Recognizing the loops of an HtaA domain

A surface made largely of loops offers a binder an awkward chemical mixture: backbone groups that need hydrogen-bond partners, beside greasy side chains that need cover from water. The site on this HtaA domain-containing protein from Citricoccus posed that problem. Binding was calculated throughout, never measured, and so were the structures.

The target sequence: MTTTQIGLLWGVHARFRGYLERLEDGRIEVSDGALIDPDQRIFFPAMAEEPGCFAGAVHFTGHHGMLALTLARPQLMDGLLTVEDPFPDSVPGARLDVVVVRETDGTTTLTEAGADLFLGTYAPGMSFDPVTVTCGGNG

The starting minibinder, of 80 residues: MTLTITLNEEYENEGKKYRLVTLTFTDDETGFVATMEMWIEIDDDDDDDDVDAIKKKLKKDRGYKYFLARFNERVEELKN

Predicted starting complex, target first:
């Protein structure tokens, strides 16, 4: 019997994950309670008593330190998925809009701010992986 | 440092046009090279953007500034 845990399940972007997996020094690592499932999707645990807020972080690194990207503490509110703004020029507590989420099926498209997060690799309006609020976890 | 910009395909979303560019950074002293690709918004008034217009837009781009800062850090490590 496994412990059931509510959270946000998101693969971020399959092509981006595939790119990192092919790098000699590419790494995808999680912290603060996030988990990676066998299909390479990231599970962010729901925060107690805060609807739409999730704990955890995923860290993408590679290219001898030229690539270092963090998605932390996502929030899904009103069809918008945000994360803590990871850029050095952000103020404490700032959020960054990553993707617009269609609530009927969880499909996502990249926002203009989200494009900055991925260093312009993907244009605004491009599809990212779908999101699901689900029961998950390793037991 | 030398920045080489290669112009690639276009993309349009919600009336805005974007140019895919390849940016190649070369440090002349150490020979260190790094590349990135990025989509840059371009003006509707031009059929093709020129490199100088793209360079001006890059100076305001958060991703570009972050990548350039990391490039300079790696170059300084190689000099020491």
């Amino acid at each position: 019997m496994t412990t059931t845990q509510i959270g946000l399940l998101w693969g971020v972007h399959a092509r981006f994950r595939g790119y990192l997996e092919r790098l000699e020094d590419g790494r995808i690592e999680v912290s603060d309670g996030a988990l990676i499932d066998p299909d390479q999707r990231i599970f962010f645990p729901a925060m107690a008593e805060e609807p739409g807020c999730f704990a955890g972080a995923v860290h993408f690194t590679g290219h001898h330190g030229m690539l270092a990207l963090t998605l932390a503490r996502p929030q899904l509110m009103d069809g918008l998925l945000t994360v803590e703004d990871p850029f050095p020029d952000s103020v404490p507590g700032a959020r960054l809009d990553v993707v617009v989420v269609r609530e009927t099926d969880g499909t996502t498209t990249l926002t203009e701010a989200g494009a900055d997060l991925f260093l312009g690799t993907y244009a605004p309006g491009m599809s990212f992986d779908p999101v699901t609020v689900t029961c998950g976890g390793n037991g | 440092m030398t920045l080489t910009i290669t112009l690639n395909e276009e993309y349009e979303n919600e009336g805005k046009k974007y140019r895919l560019v390849t940016l190649t950074f070369t440090d002349d002293e150490t020979g260190f090279v790094a590349t990135m690709e990025m989509w840059i918004e371009i003006d509707d008034d031009d059929d093709d953007d020129d490199v100088d217009a793209i360079k001006k837009k890059l100076k305001k781009d958060r991703g570009y500034k972050y990548f350039l800062a990391r490039f300079n850090e790696r170059v300084e490590e190689l000099k020491n």

In the starting model, the binder's three strands met the target loop running from Leu119 to Ser127, while its second helix lay against the target's Met66 and Phe87. Each round was compared with the working design, the best up to that point.

The first round put leucine in place of Ile42, alanine in place of Leu58 and glutamate in place of Asp61. The variant was predicted to bind much like the starting design, which was kept. Binder positions 42, in a loop, and 58, in the first helix, made no lasting target contact either way. Glu61, in a loop, preserved the negative charge next to the target's Asp116.

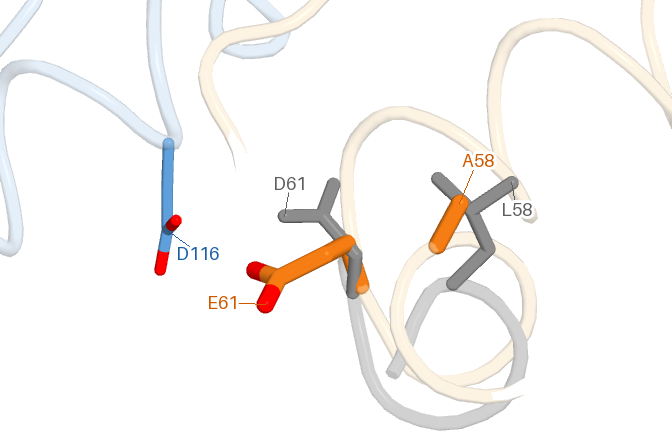
Glutamate in place of Asp61 and alanine in place of Leu58, with old side chains gray, new ones orange and the target's Asp116 blue. Only one of the repeated predictions is pictured each time, with dashes for its possible hydrogen bonds; some don't hold up in repeat predictions, and the text doesn't count them.

Serine in place of Trp39, on the third strand, was classed by the prediction as affinity-lowering and was dropped. The tryptophan had paired backbone to backbone with the target's Gly120, hydrogen-bonded to the Thr121 backbone and rested on Tyr122, Ala123 and Met126. With serine, no reliable bound arrangement emerged, presumably because so small a side chain could not cover that nonpolar surface.

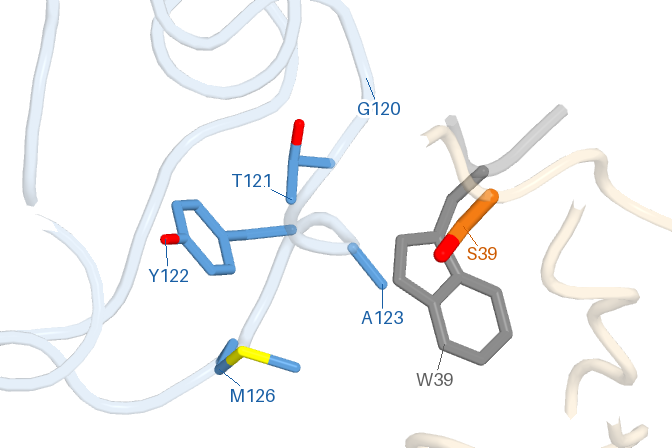
Serine in place of Trp39, with target Gly120, Thr121, Tyr122, Ala123 and Met126.

The next round combined methionine in place of Tyr18, glutamine in place of Arg62, phenylalanine in place of Tyr66 and phenylalanine in place of Arg74. Computed binding was greatly weakened, and the swaps were discarded. Tyr18, on the second strand, had touched the target's Pro124. On the second helix, Arg62 had formed salt bridges with target Asp85 and Asp89, Tyr66 had bonded to the Ala68 backbone, and Arg74 had only grazed the target. The variant could not be placed with confidence, and no single swap could be blamed.

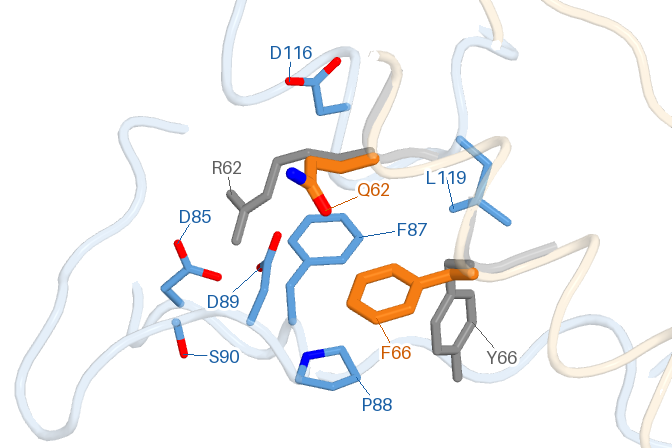
Glutamine in place of Arg62 and phenylalanine in place of Tyr66, laid onto the earlier pose, with target Asp85, Phe87, Asp89 and Leu119.

With isoleucine in place of Tyr66, predicted affinity rose, and the variant became the working design. Isoleucine gave up the hydrogen bond to the target's Ala68 and the contact with Pro88, but still lay against Phe87 and Leu119. The binder's Arg70 traded its bond to the target's Gly65 backbone for bonds to the Met66 and Ala68 backbones. The shorter side chain may have made room for the arginine.

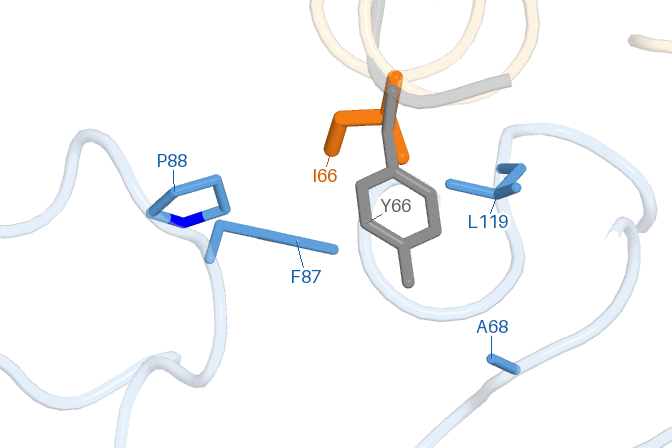
Isoleucine in place of Tyr66, with target Ala68, Phe87, Pro88 and Leu119.

Valine in place of Asn13, with alanine in place of Leu58, was expected to weaken binding severely and was set aside. The binding geometry became uncertain. Asn13, on the first strand, had only brushed the target's Pro124 and Gly125, and Leu58 had no stable contact. Since Ala58 had been tolerated in the first round, suspicion fell on valine, whose side chain cannot form hydrogen bonds.

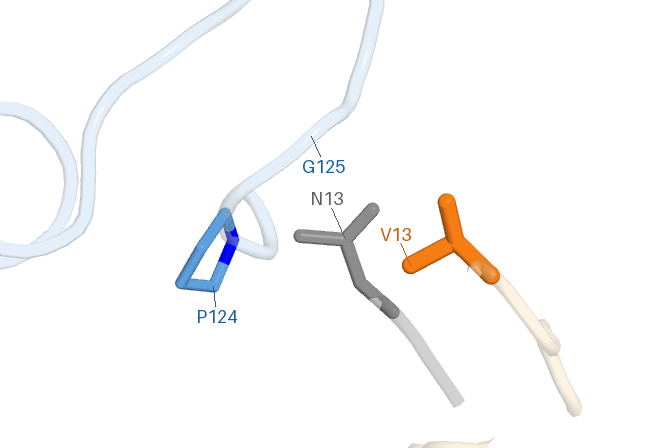
Valine in place of Asn13, with target Pro124 and Gly125.

Isoleucine in place of Thr35, phenylalanine in place of Glu37, lysine in place of Arg62 and tyrosine in place of Arg74 gave a binder predicted to hold the target more tightly. All were carried forward. Tyr74 added a hydrogen bond to the target's His64, which the binder's Phe32 now touched too. Lys62 lay on target Phe87 and Asp116 without arginine's salt bridges, so those were evidently dispensable here. Third-strand positions 35 and 37 made little or no contact, and the gain belonged to the set as a whole.

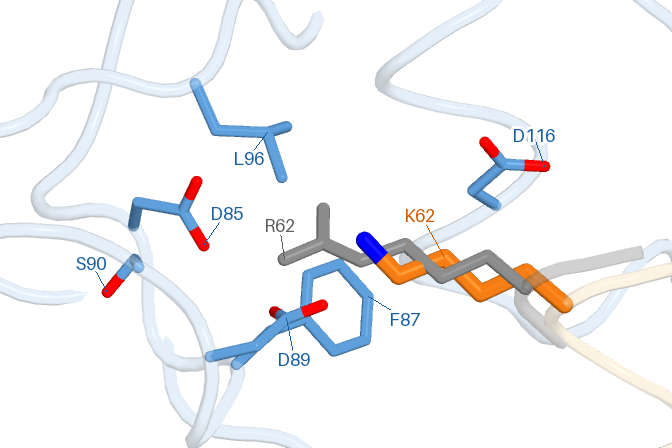
Lysine in place of Arg62, with target Asp85, Phe87, Asp89 and Asp116.

Glutamate in place of Phe37, leucine in place of Met38 and isoleucine in place of Tyr74 were together rated affinity-preserving in the model, and the working design stood. Ile74 lost the hydrogen bond but sat against the target's His64 and Met66, perhaps a fair exchange. Leu38 lay on target Gly120, while position 37 remained at the fringe.

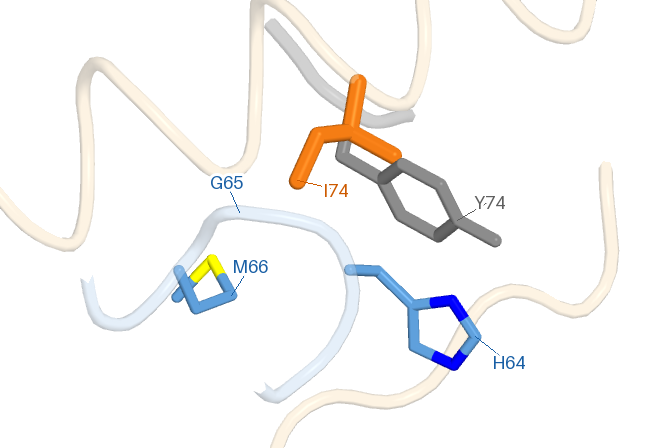
Isoleucine in place of Tyr74, with target His64, Gly65 and Met66.

For isoleucine in place of Met36, alanine in place of Met38 and methionine in place of Phe71, the prediction was improved binding, and this became the working design. The binder shifted on the target. On the third strand, position 36 left the target's Leu119 for Leu67 and Thr121, and Ala38 skimmed Gly120 and Thr121. Position 71, on the second helix, stayed on target Met66. The binder's Glu9 gained a salt bridge to Arg15, and its Asn13 bonded to Ser127 and the Gly125 backbone, though its Lys16 lost a salt bridge to Glu112. Less bulk on the strand plausibly allowed the new seating.

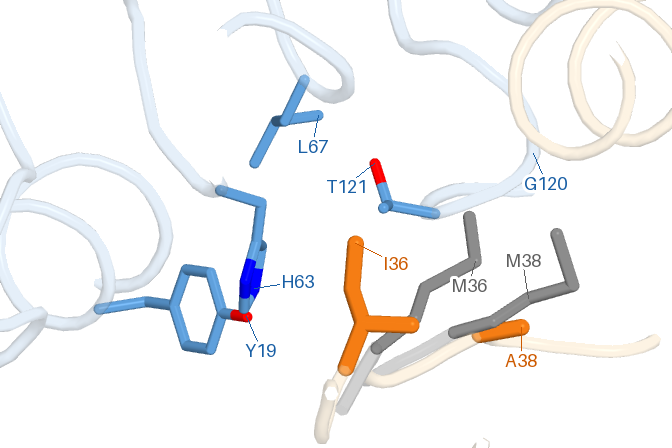
Isoleucine in place of Met36 and alanine in place of Met38, the old binder laid onto the new pose, with target Tyr19, Leu67, Gly120 and Thr121.

Glutamine in place of Glu14 and arginine in place of Lys16 raised the computed affinity, and both were adopted. Neither old residue had held a steady contact. Arg16, on the second strand, reached the backbone of the target's Pro124, a carbonyl well suited to arginine's hydrogen-bond donors. Gln14, in a loop, lightly met target Arg102 and Thr109. The new bond was a likely contributor, though the swaps were not separated.

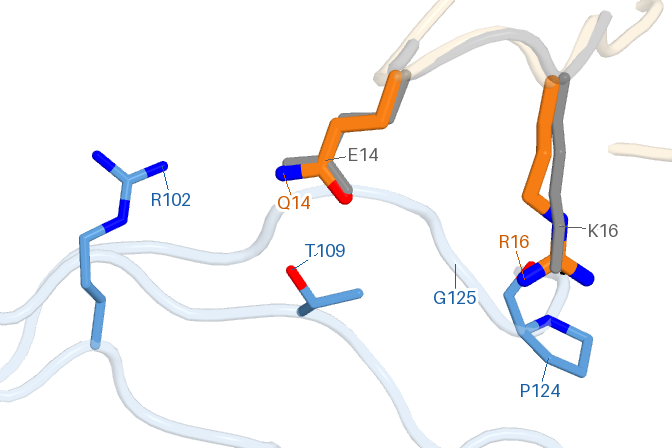
Arginine in place of Lys16 and glutamine in place of Glu14, with target Arg102, Thr109, Pro124 and Gly125.

Methionine in place of Ala38 was expected to weaken binding sharply and was not kept. The methionine scarcely touched the target's Leu119 and Gly120, yet the whole binder moved. Its Glu9 lost Arg15, its Asn13 lost Gly125 and Ser127, and its Arg16 paired with Glu112, recalling the earlier arrangement. Methionine and leucine had both fitted that arrangement, but the newer one apparently needed a small residue here.

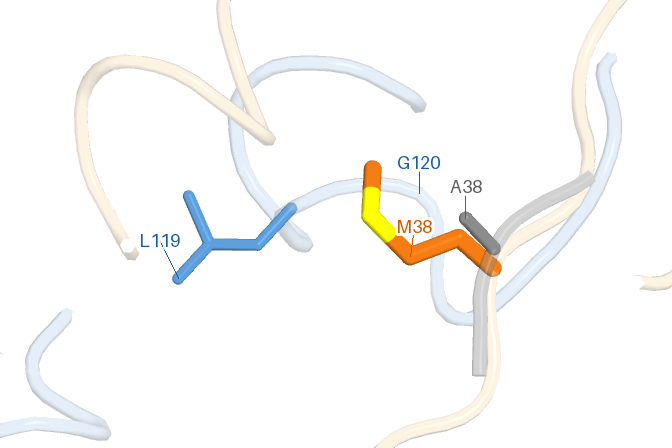
Methionine in place of Ala38, the old binder laid onto the new pose, with target Leu119 and Gly120.

A variant with valine in place of Asn13, methionine in place of Ala38 and alanine in place of Glu73 was predicted to bind far more loosely and was rejected. Val13 lacked asparagine's hydrogen bonds, and as the binder shifted, its Arg16 and Tyr18 let go of the target's Pro124 backbone. Position 73, on the second helix, made no steady contact. Met38 alone could have accounted for the decline.

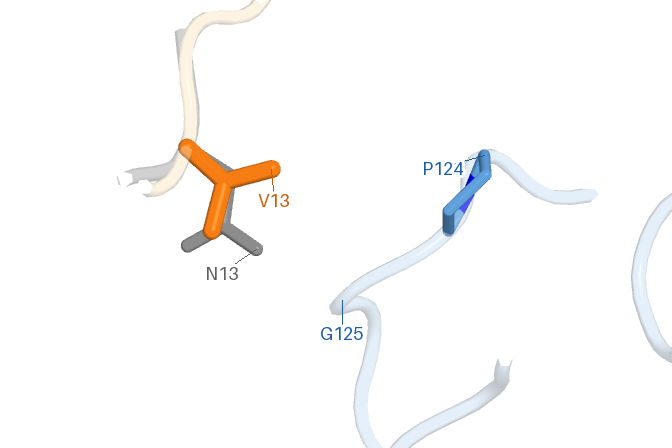
Valine in place of Asn13, the old binder laid onto the new pose, with target Pro124 and Gly125.

Valine in place of Asn13 and methionine in place of Ala38, now with phenylalanine in place of Met71, were computed to be strongly affinity-lowering and were also left behind. Phe71 covered the target's Met66 as methionine had, but the binder again moved and lost its bonds to Arg15 and the Pro124 backbone. Restoring the ring did not compensate.

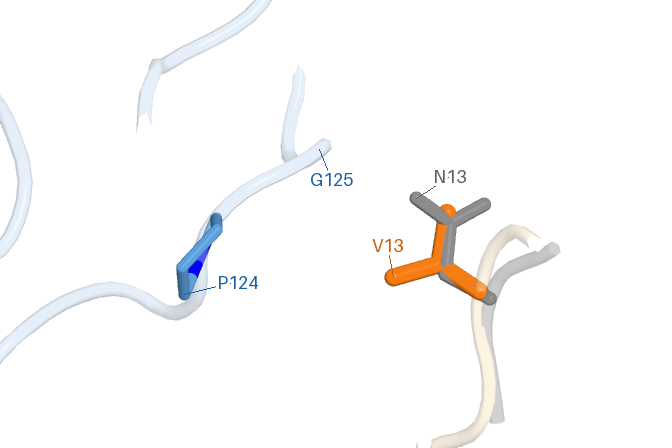
Valine in place of Asn13, the old binder laid onto the new pose, with target Pro124 and Gly125.

With methionine in place of Ala38 and serine in place of Trp39, the calculation called binding much weaker, and the working design remained. Trp39 had been lying on the target's Tyr122 and Met126, its backbone paired with Thr121, whereas the variant found no convincing position. Each swap had been unfavorable alone, and together they probably added bulk where space was short and removed it where cover was needed.

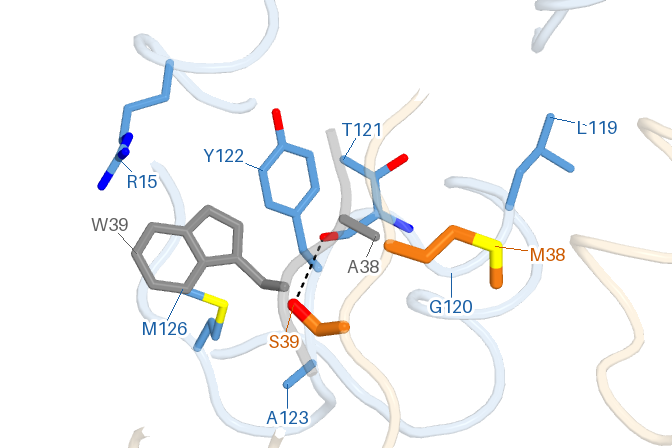
Serine in place of Trp39 and methionine in place of Ala38, with target Leu119, Gly120, Thr121, Tyr122 and Met126.

Another round introduced alanine in place of Ile35, glutamate in place of Phe37, phenylalanine in place of Trp39 and serine in place of Asp61. Predicted affinity fell, and none was retained. Ala35 kept a backbone bond to the target's Tyr19 but lost one to His63. Phe37 had by now settled against target Tyr19, Thr121 and Tyr122, and glutamate exchanged that packing for a salt bridge to Arg15. Phe39 preserved tryptophan's contacts, and Ser61 removed the like charge near target Asp116. Lost packing at 37 was a plausible cause, since glutamate had been tolerated when that position was peripheral.

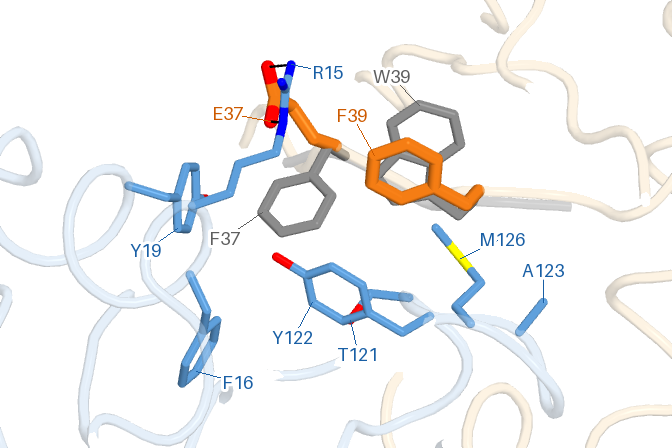
Phenylalanine in place of Trp39 and glutamate in place of Phe37, with target Arg15, Tyr19, Thr121, Tyr122 and Met126.

Proline in place of Arg70, with arginine in place of Tyr74, was expected to impair binding greatly and was abandoned. Arg70 had bonded to the target's Met66 and Ala68 backbones, and Tyr74 to His64. No dependable complex was modelled for the variant. Proline cannot donate those bonds and tends to disrupt helices, making it the likelier cause, as earlier designs had accommodated Arg74.

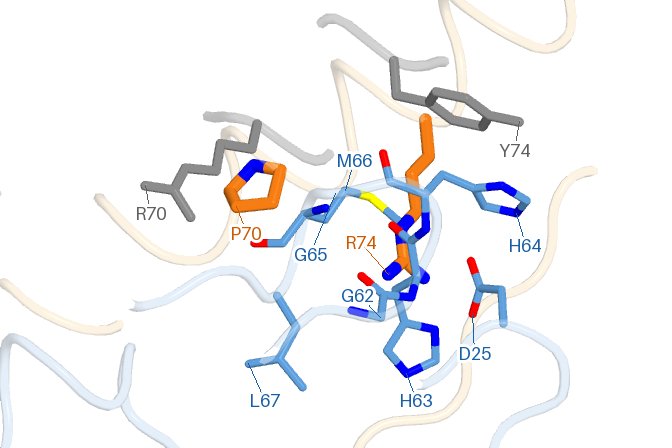
Proline in place of Arg70 and arginine in place of Tyr74, laid onto the earlier pose, with target His64, Gly65, Met66 and Leu67.

With alanine in place of Val21 and methionine in place of Ala38, the binder was predicted to grip far more loosely, so the working design was unchanged. Position 21, on the second strand, had no regular target contact. The binder shifted and lost its links from Glu9 and Asn13 to the target's Arg15, Gly125 and Ser127, as it had with Met38 alone.

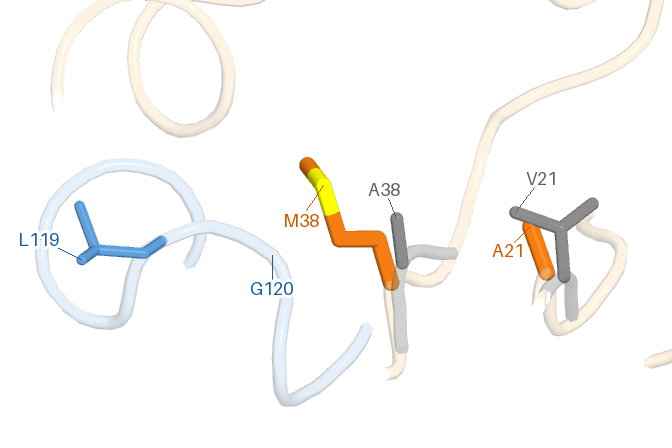
Methionine in place of Ala38 and alanine in place of Val21, the old binder laid onto the new pose, with target Leu119 and Gly120.

Valine in place of Asn13 and glycine in place of Ala34 were modelled as heavily affinity-lowering and were not taken up. The variant's placement was uncertain. Valine could not reproduce asparagine's bonds to the target's Gly125 and Ser127. Ala34 had only grazed target His63 and Met66, but glycine might have loosened the third strand, so either swap could have contributed.

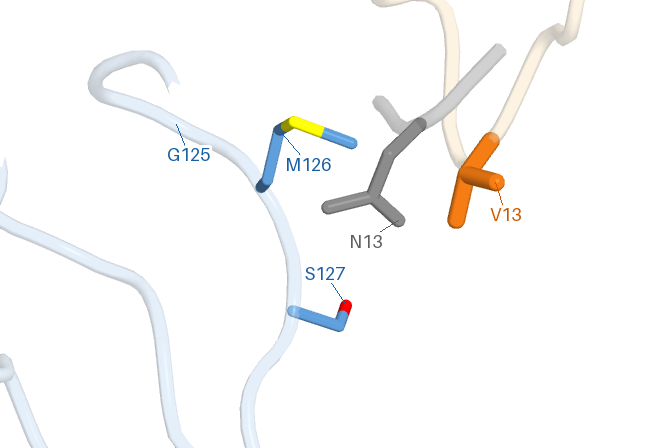
Valine in place of Asn13, laid onto the earlier pose, with target Gly125, Met126 and Ser127.

The best design overall was the one that acquired Gln14 and Arg16. It was predicted to bind far better than the start, with a confidently modelled interface.

Its sequence: MTLTITLNEEYENQGRKYRLVTLTFTDDETGFVAIIFAWIEIDDDDDDDDVDAIKKKLKKDKGYKIFLARMNEYVEELKN

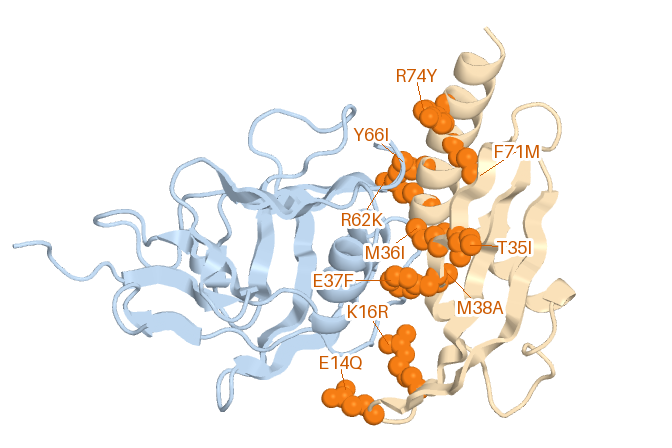
The final complex, with the target pale blue, the binder pale orange and side chains that differ from the start as orange spheres.

The predictions favored a third strand that hydrogen-bonded through its backbone and alternated bulk with clearance. Binder Ile36 and Phe37 covered the target's Tyr19 and Thr121, position 38 stayed small beside Gly120, and a large aromatic residue at 39 covered Tyr122 and Met126. The target's Pro124 to Ser127 stretch suited hydrogen-bonding side chains at binder positions 13, 16 and 18, while Glu9 complemented its Arg15. On the second helix, the models preferred isoleucine to tyrosine at 66, against target Phe87 and Leu119, and retained Arg70 for the backbone of Met66 and Ala68. Tyrosine or isoleucine at 74 could cover target His64.

The swaps to avoid, on the same predictions, were serine at 39 and methionine at 38 once the binder had reseated. Valine at 13, proline at 70 and, in the later arrangement, glutamate at 37 also looked unfavorable, although each was tried only alongside other changes.